The starting design is a helical minibinder of 91 residues, and the prediction cannot say with confidence where it sits on its target, a DUF4926 domain-containing protein from Mycobacteriaceae. Nobody has measured binding here: every structure and outcome is computed.

Target: MKAREWDSVVLTVDVPGAFRDNIPKGTTGVVIEAYEQPTEGYAVDVSIPDESSLSGFQYDNVILYPDQFDVVPTDSP

Starting design: SREELKRRVEDFLEFVNEERSNLDLSRKKPREYYKMIQNMLNDAIGDVETSDESLSKLESKFAFVIVKFYRFLEKNPAPGSARARKKSKNQ

Co-folded model of the target and the binder:
């Protein structure tokens, strides 16, 4: 498996999101679930800067294949 | 109605708060994710009160948070909880 639950990732291609037509490459997220079946895949929660939101972000979910993201090094505790 | 939606979001936030003891929050990233869920619900309460968004869109965003929390709860059960016993017995 390229990544595991709680790994930080960055998109390397544009993908459609659950709540918007397109999540651009360069968007960062965290792996929430890694699947081995029917094919290797990843549910990733992404944070999108949005000044109109109270939190400053909108959130979306994407399902990614291994070739659609890179793993970002995780902070030490 | 927007009043009904607000009440539903508030009730779910209370449920999320009550379910904290059923989650394994010993690791930093799961603990931060739990806080993010709470923040999303608080944002939703404010949006229902003040946002120009349609009721349909607000309801969809709320449903998304419900699914997120149930998946999180299922994947990160506290040791010794009913969900943890169920997970270990599936072996």
């Amino acid at each position: 498996m390229k990544a595991r639950e709680w790994d930080s990732v960055v998109l390397t291609v544009d993908v459609p999101g659950a709540f918007r037509d397109n999540i651009p490459k360069g968007t960062t997220g965290v792996v929430i679930e890694a699947y081995e079946q029917p094919t290797e895949g990843y549910a990733v929660d992404v944070s999108i800067p949005d000044e109109s939101s109270l939190s400053g972000f909108q959130y979306d979910n994407v399902i990614l294949y291994p070739d659609q993201f890179d793993v970002v090094p995780t902070d030490s505790p | 109605s927007r009043e009904e939606l607000k009440r539903r979001v508030e009730d779910f936030l209370e449920f999320v708060n009550e379910e904290r003891s059923n989650l394994d929050l010993s690791r930093k990233k799961p603990r931060e994710y739990y806080k993010m869920i709470q923040n999303m619900l608080n944002d939703a309460i404010g949006d229902v009160e003040t946002s120009d968004e349609s009721l349909s869109k607000l309801e969809s965003k709320f449903a998304f948070v419900i699914v997120k929390f149930y998946r999180f709860l299922e994947k990160n059960p506290a040791p010794g909880s009913a969900r943890a016993r169920k997970k270990s017995k599936n072996q």

Swaps are always in the binder. Each design is built on the best one so far, the baseline, and compared with it.

What do R27E, in a loop, and D43W, in helix 2, do to the starting design?

Result: The design ranks lower. One swap reverses a charge and the other puts a bulky ring in place of a small acid, but neither binder docks reliably, so contacts cannot explain the drop.

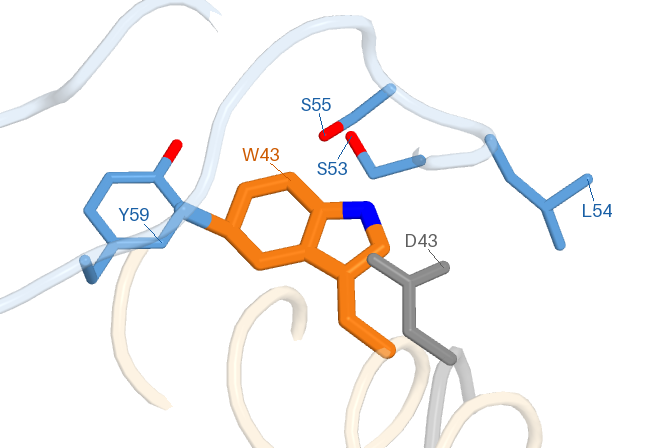
D43W near target S53, L54, S55 and Y59, with the old side chain in gray, the new one in orange and target residues in blue. Throughout, dashed lines are the polar contacts of just the one model drawn; some don't hold up in repeat predictions, and the text doesn't count them.

How about R8Q in helix 1 with F64M in helix 3?

Result: The pair is predicted to be harmless, though no help. Removing a charge and trading a ring for a flexible chain leaves the placement uncertain, and the baseline stays.

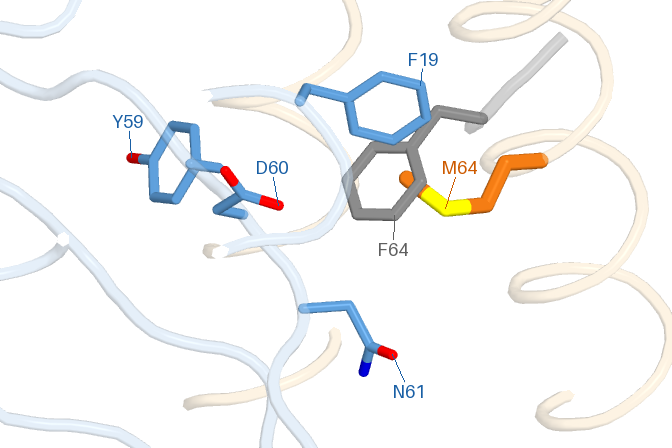
F64M beside target F19, Y59, D60 and N61.

What follows from K29D and D43T in helix 2, plus K75G in helix 3?

Result: This combination ranks lower. Glycine can destabilize a helix, but with two other swaps and no trustworthy pose, that is only a guess at the cause.

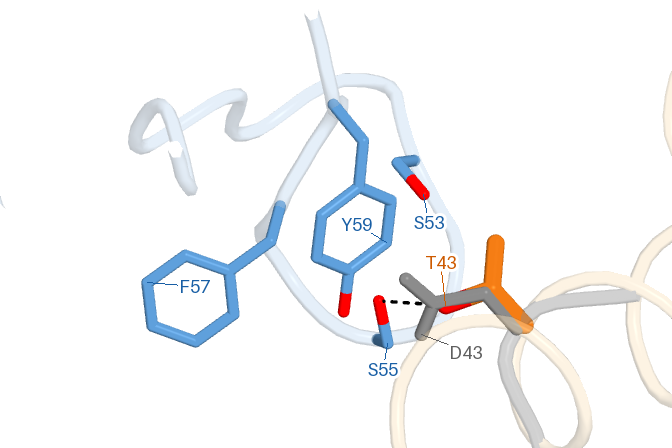
D43T near target S53, S55, F57 and Y59, with the old binder laid onto the new pose.

Does anything change with P30I in helix 2 and K75R in helix 3?

Result: The ranking is about level. Isoleucine offers a branched hydrophobic side chain and arginine preserves the positive charge, yet the binder still finds no definite site. Neither swap is kept.

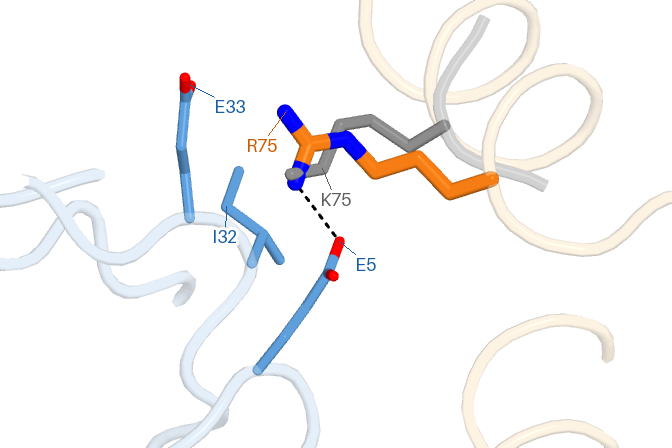
K75R with target E5, I32 and E33.

What if K29R and F64Y come with the loop swap N76K?

Result: Together they are predicted to be harmful. The binder gains a hydroxyl and a positive charge, but there is no dependable interface from which to read a reason.

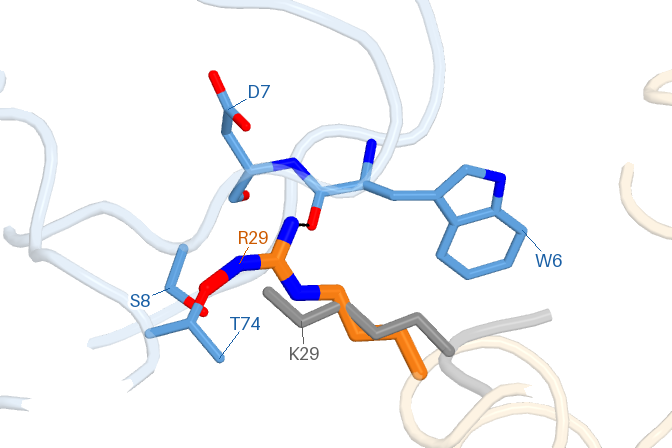
K29R among target W6, D7, S8 and T74.

How does the binder fare with K61Y and F64E, about a turn apart in helix 3?

Result: It ranks much as before. A ring appears at one position and gives way to an acid at the other, with the docking still unresolved. The starting design remains the baseline.

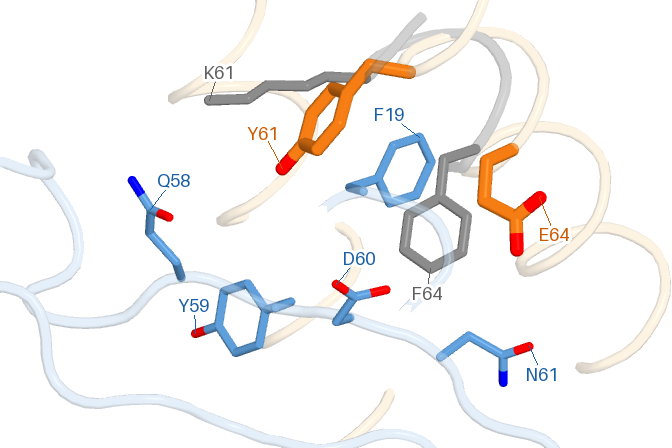
F64E and K61Y near target F19, Q58, Y59, D60 and N61.

What happens with G46H in helix 2 and K61W in helix 3?

Result: The design ranks higher and becomes the baseline. There is now a credible pose, in which binder H46 rests against target L54 and binder W61 lies against target F19 and Y59. Covering these hydrophobic side chains with rings plausibly helps seat the binder, though the credit cannot be divided between the swaps.

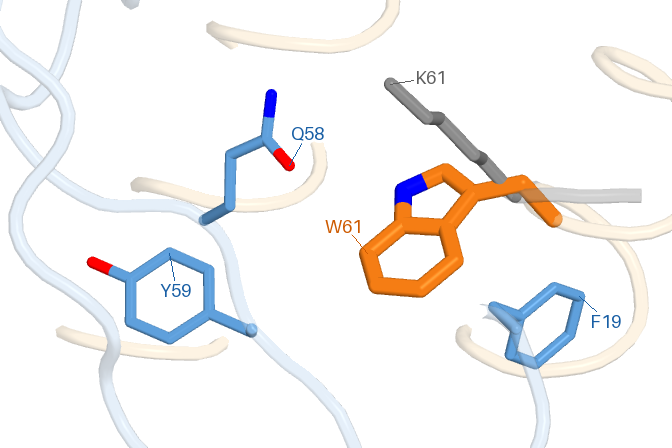
K61W beside target F19, Q58 and Y59.

What comes of W61Q and Y70E in helix 3, along with A82P in helix 4?

Result: The set is predicted to be harmless, and the baseline is unchanged. Binder Q61 still touches target F19 but loses the contact with Y59, while binder positions 70 and 82 make no lasting contact before or after. The large ring at 61 seems dispensable in this setting.

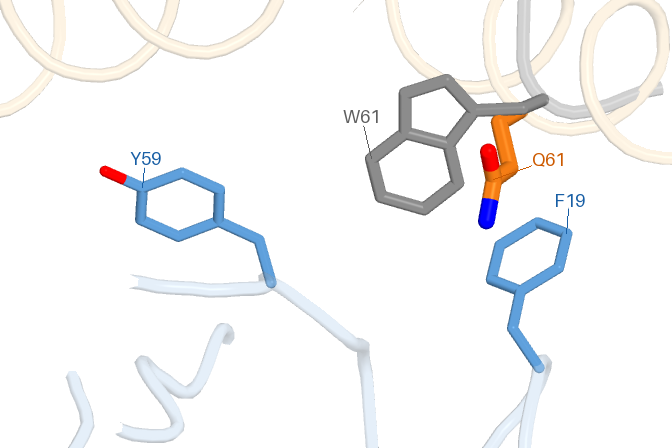
W61Q with target F19 and Y59.

Where do P30L in helix 2 and F64M and K68H in helix 3 take the design?

Result: It ranks higher, and all three swaps carry forward. Binder L30 meets target W6, as the proline did, and binder M64 inherits the phenylalanine's contacts with target F19 and N61. At binder position 68, a salt bridge to target D45 gives way to a histidine that hydrogen-bonds to D45 and presses against both it and target I32. A compact polar ring may suit this mix of acid and hydrocarbon, although no swap is isolated.

Other contacts shift too. Binder K29 exchanges a hydrogen bond to target S8 for a salt bridge with D7, and binder Y33 and M40 pick up target V30 and D45, respectively. Binder H46 leaves target L54, and binder K75 loses its hydrogen bond to the backbone of target I32.

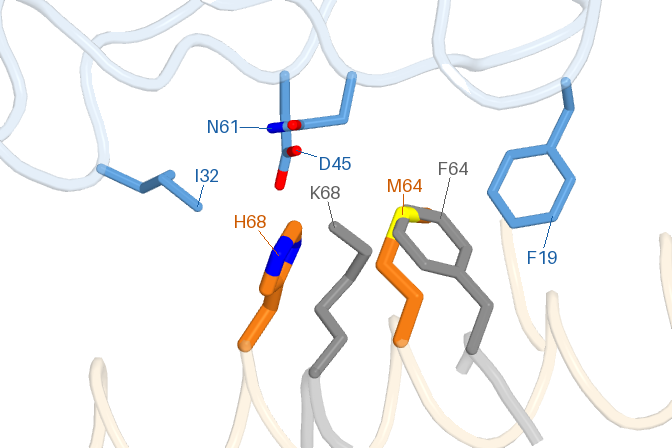
F64M and K68H among target F19, I32, D45 and N61.

What is the effect of S60G with M64F, both in helix 3?

Result: The design ranks far lower. In the baseline, binder S60 and M64 both touch target F19, and after the swaps the pose becomes uncertain. Phenylalanine at 64 is compatible with docking in the previous baseline, so suspicion leans toward glycine, which removes a side chain and may loosen the helix.

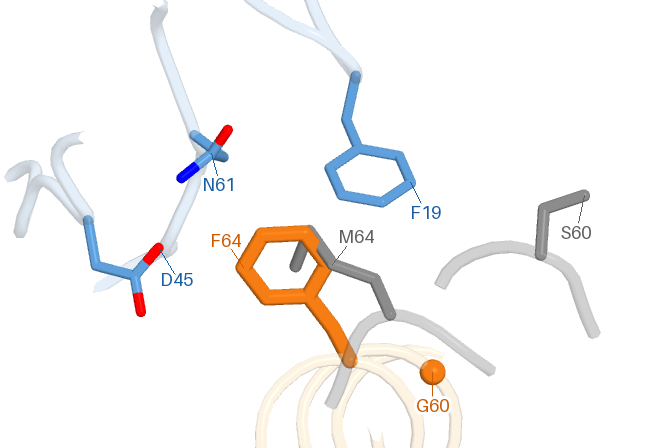
M64F and S60G near target F19, D45 and N61.

And L30P with M36K, in helix 2?

Result: These are predicted to be very harmful. Binder L30 had covered target W6, and binder M36 had nestled against target D45, V46 and Y59; now no placement is reliable. Lysine might pair with the acid, but burying its charge beside valine and tyrosine is probably costly. Proline at 30 allows docking in an earlier baseline, though it may contribute here.

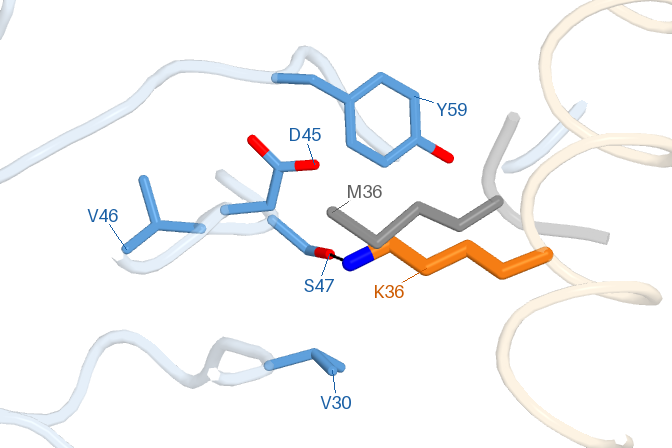
M36K with target V30, D45, V46, S47 and Y59.

What if helix 2 takes E32R, M36E and N39H instead?

Result: This design ranks much lower. It no longer docks convincingly, whereas in the baseline binder E32 grazes target S8, binder N39 leans on target S55 and Y59, and M36 sits by target D45, which could repel a glutamate. Designs with either charge at 36 fall sharply, suggesting a preference for a neutral, hydrophobic chain, although each carries other swaps.

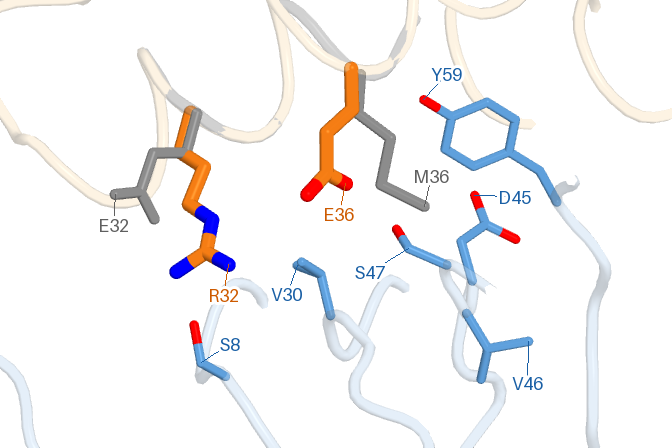
M36E and E32R, laid onto the earlier design's pose, near target S8, V30, D45, V46 and Y59.

How do M40I in helix 2 and N76F in the loop play out?

Result: The pair is predicted to be strongly harmful. Binder M40 had lain against target D45 and Y59, with binder N76 just brushing target W6, and the new design has no settled position. Isoleucine branches near the backbone and may lack methionine's reach, but the added ring at 76 could also be responsible.

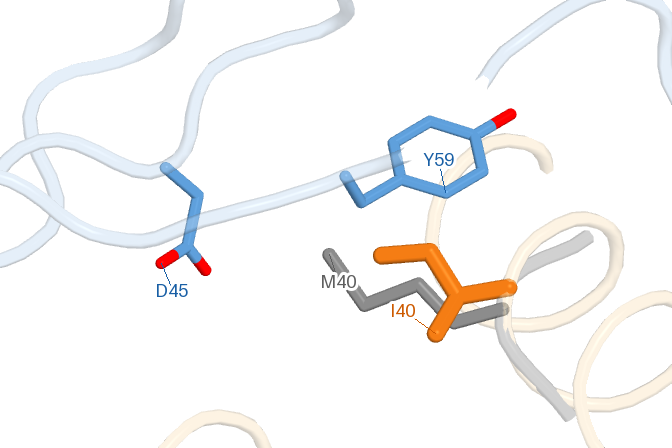
M40I, laid onto the earlier design's pose, beside target D45 and Y59.

What about two glutamines, E32Q and N76Q?

Result: The binder ranks far lower. The original residues only skim target S8 and W6, respectively, and both swaps are chemically mild, yet confidence in the pose disappears. The contacts do not account for this.

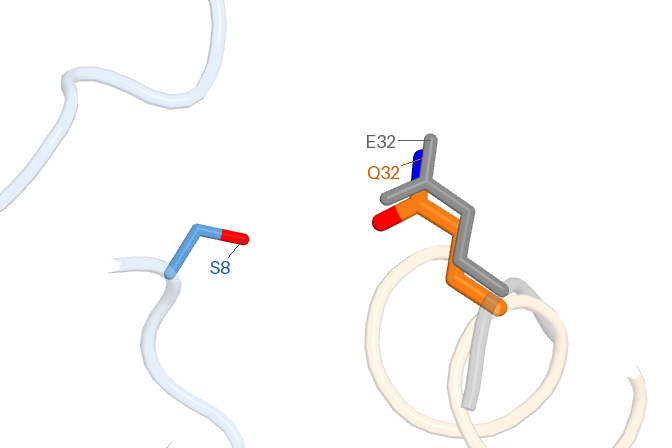
E32Q next to target S8.

What does pairing W61Q with K75R in helix 3 do?

Result: The design ranks far higher and is the new baseline. Binder R75 keeps the lysine's contact with target W6 and adds a salt bridge to target E5. Binder Q61 holds on to target F19 while giving up Y59 and D60. Elsewhere, binder H46 returns to target L54, and binder R71 loses its salt bridge with target E33.

Arginine's flat, charged tip can lie against a ring while pairing with an acid, which may explain the gain. Still, each swap also appears in an earlier design that ranks level, so the benefit seems to depend on the surrounding residues.

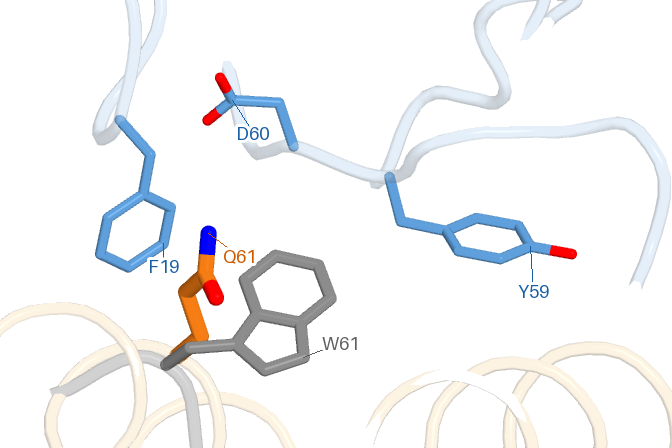
W61Q near target F19, Y59 and D60.

How do N22L in helix 1, K35Q in helix 2 and S60A in helix 3 compare?

Result: They are predicted to be very harmful. The docking turns doubtful, and of the three original residues only binder S60 has a consistent partner, target F19. Both designs that replace this serine fall steeply, hinting that its hydroxyl matters, but neither changes it alone.

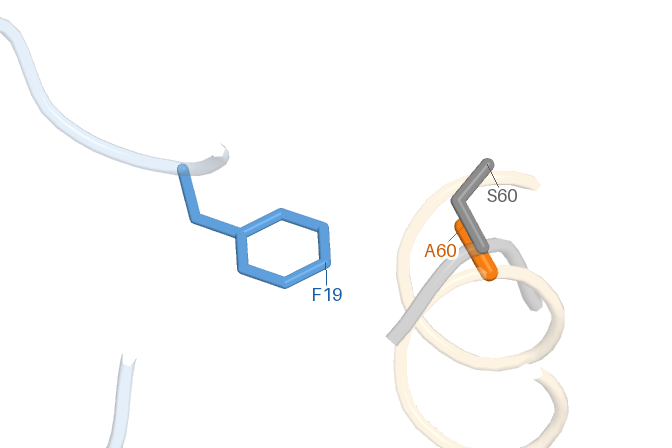
S60A beside target F19.

The best design overall is the one produced by W61Q with K75R. It ranks far higher than the start, has a confidently predicted interface, and differs from the start by P30L, G46H, K61Q, F64M, K68H and K75R.

Final design: SREELKRRVEDFLEFVNEERSNLDLSRKKLREYYKMIQNMLNDAIHDVETSDESLSKLESQFAMVIVHFYRFLERNPAPGSARARKKSKNQ

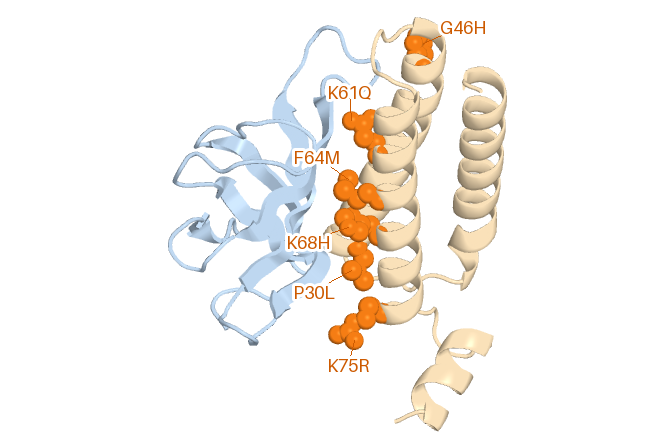
The whole final complex, with the target in pale blue, the binder in pale orange and side chains that differ from the start as orange spheres.

So what does this target want from a binder? The predictions favor a face built from helices 2 and 3 that covers its aromatic residues and answers the nearby acids. Around target W6, that means hydrophobic binder residues L30, Y33 and F72, bordered by positive ones: binder K28 pairs with target D75, binder K29 with target D7, and binder R71 and R75 with target E5.

In the middle, they favor flexible, uncharged chains, binder M36 and M40, against target D45 and Y59, with the polar rings of binder Y33 and H68 hydrogen-bonding to that acid. Target F19 is surrounded by binder K57, S60, Q61 and M64, none of which needs to be aromatic. At the neighboring target loop, binder D43 hydrogen-bonds to S55 and binder H46 covers L54.

The predictions disfavor designs that put a charge at binder position 36, put isoleucine at 40, or replace S60 or D43, and even the lightly engaged E32 and N76 deserve caution. Each of these warnings comes from swaps made in groups, so it applies most firmly to the combinations tried.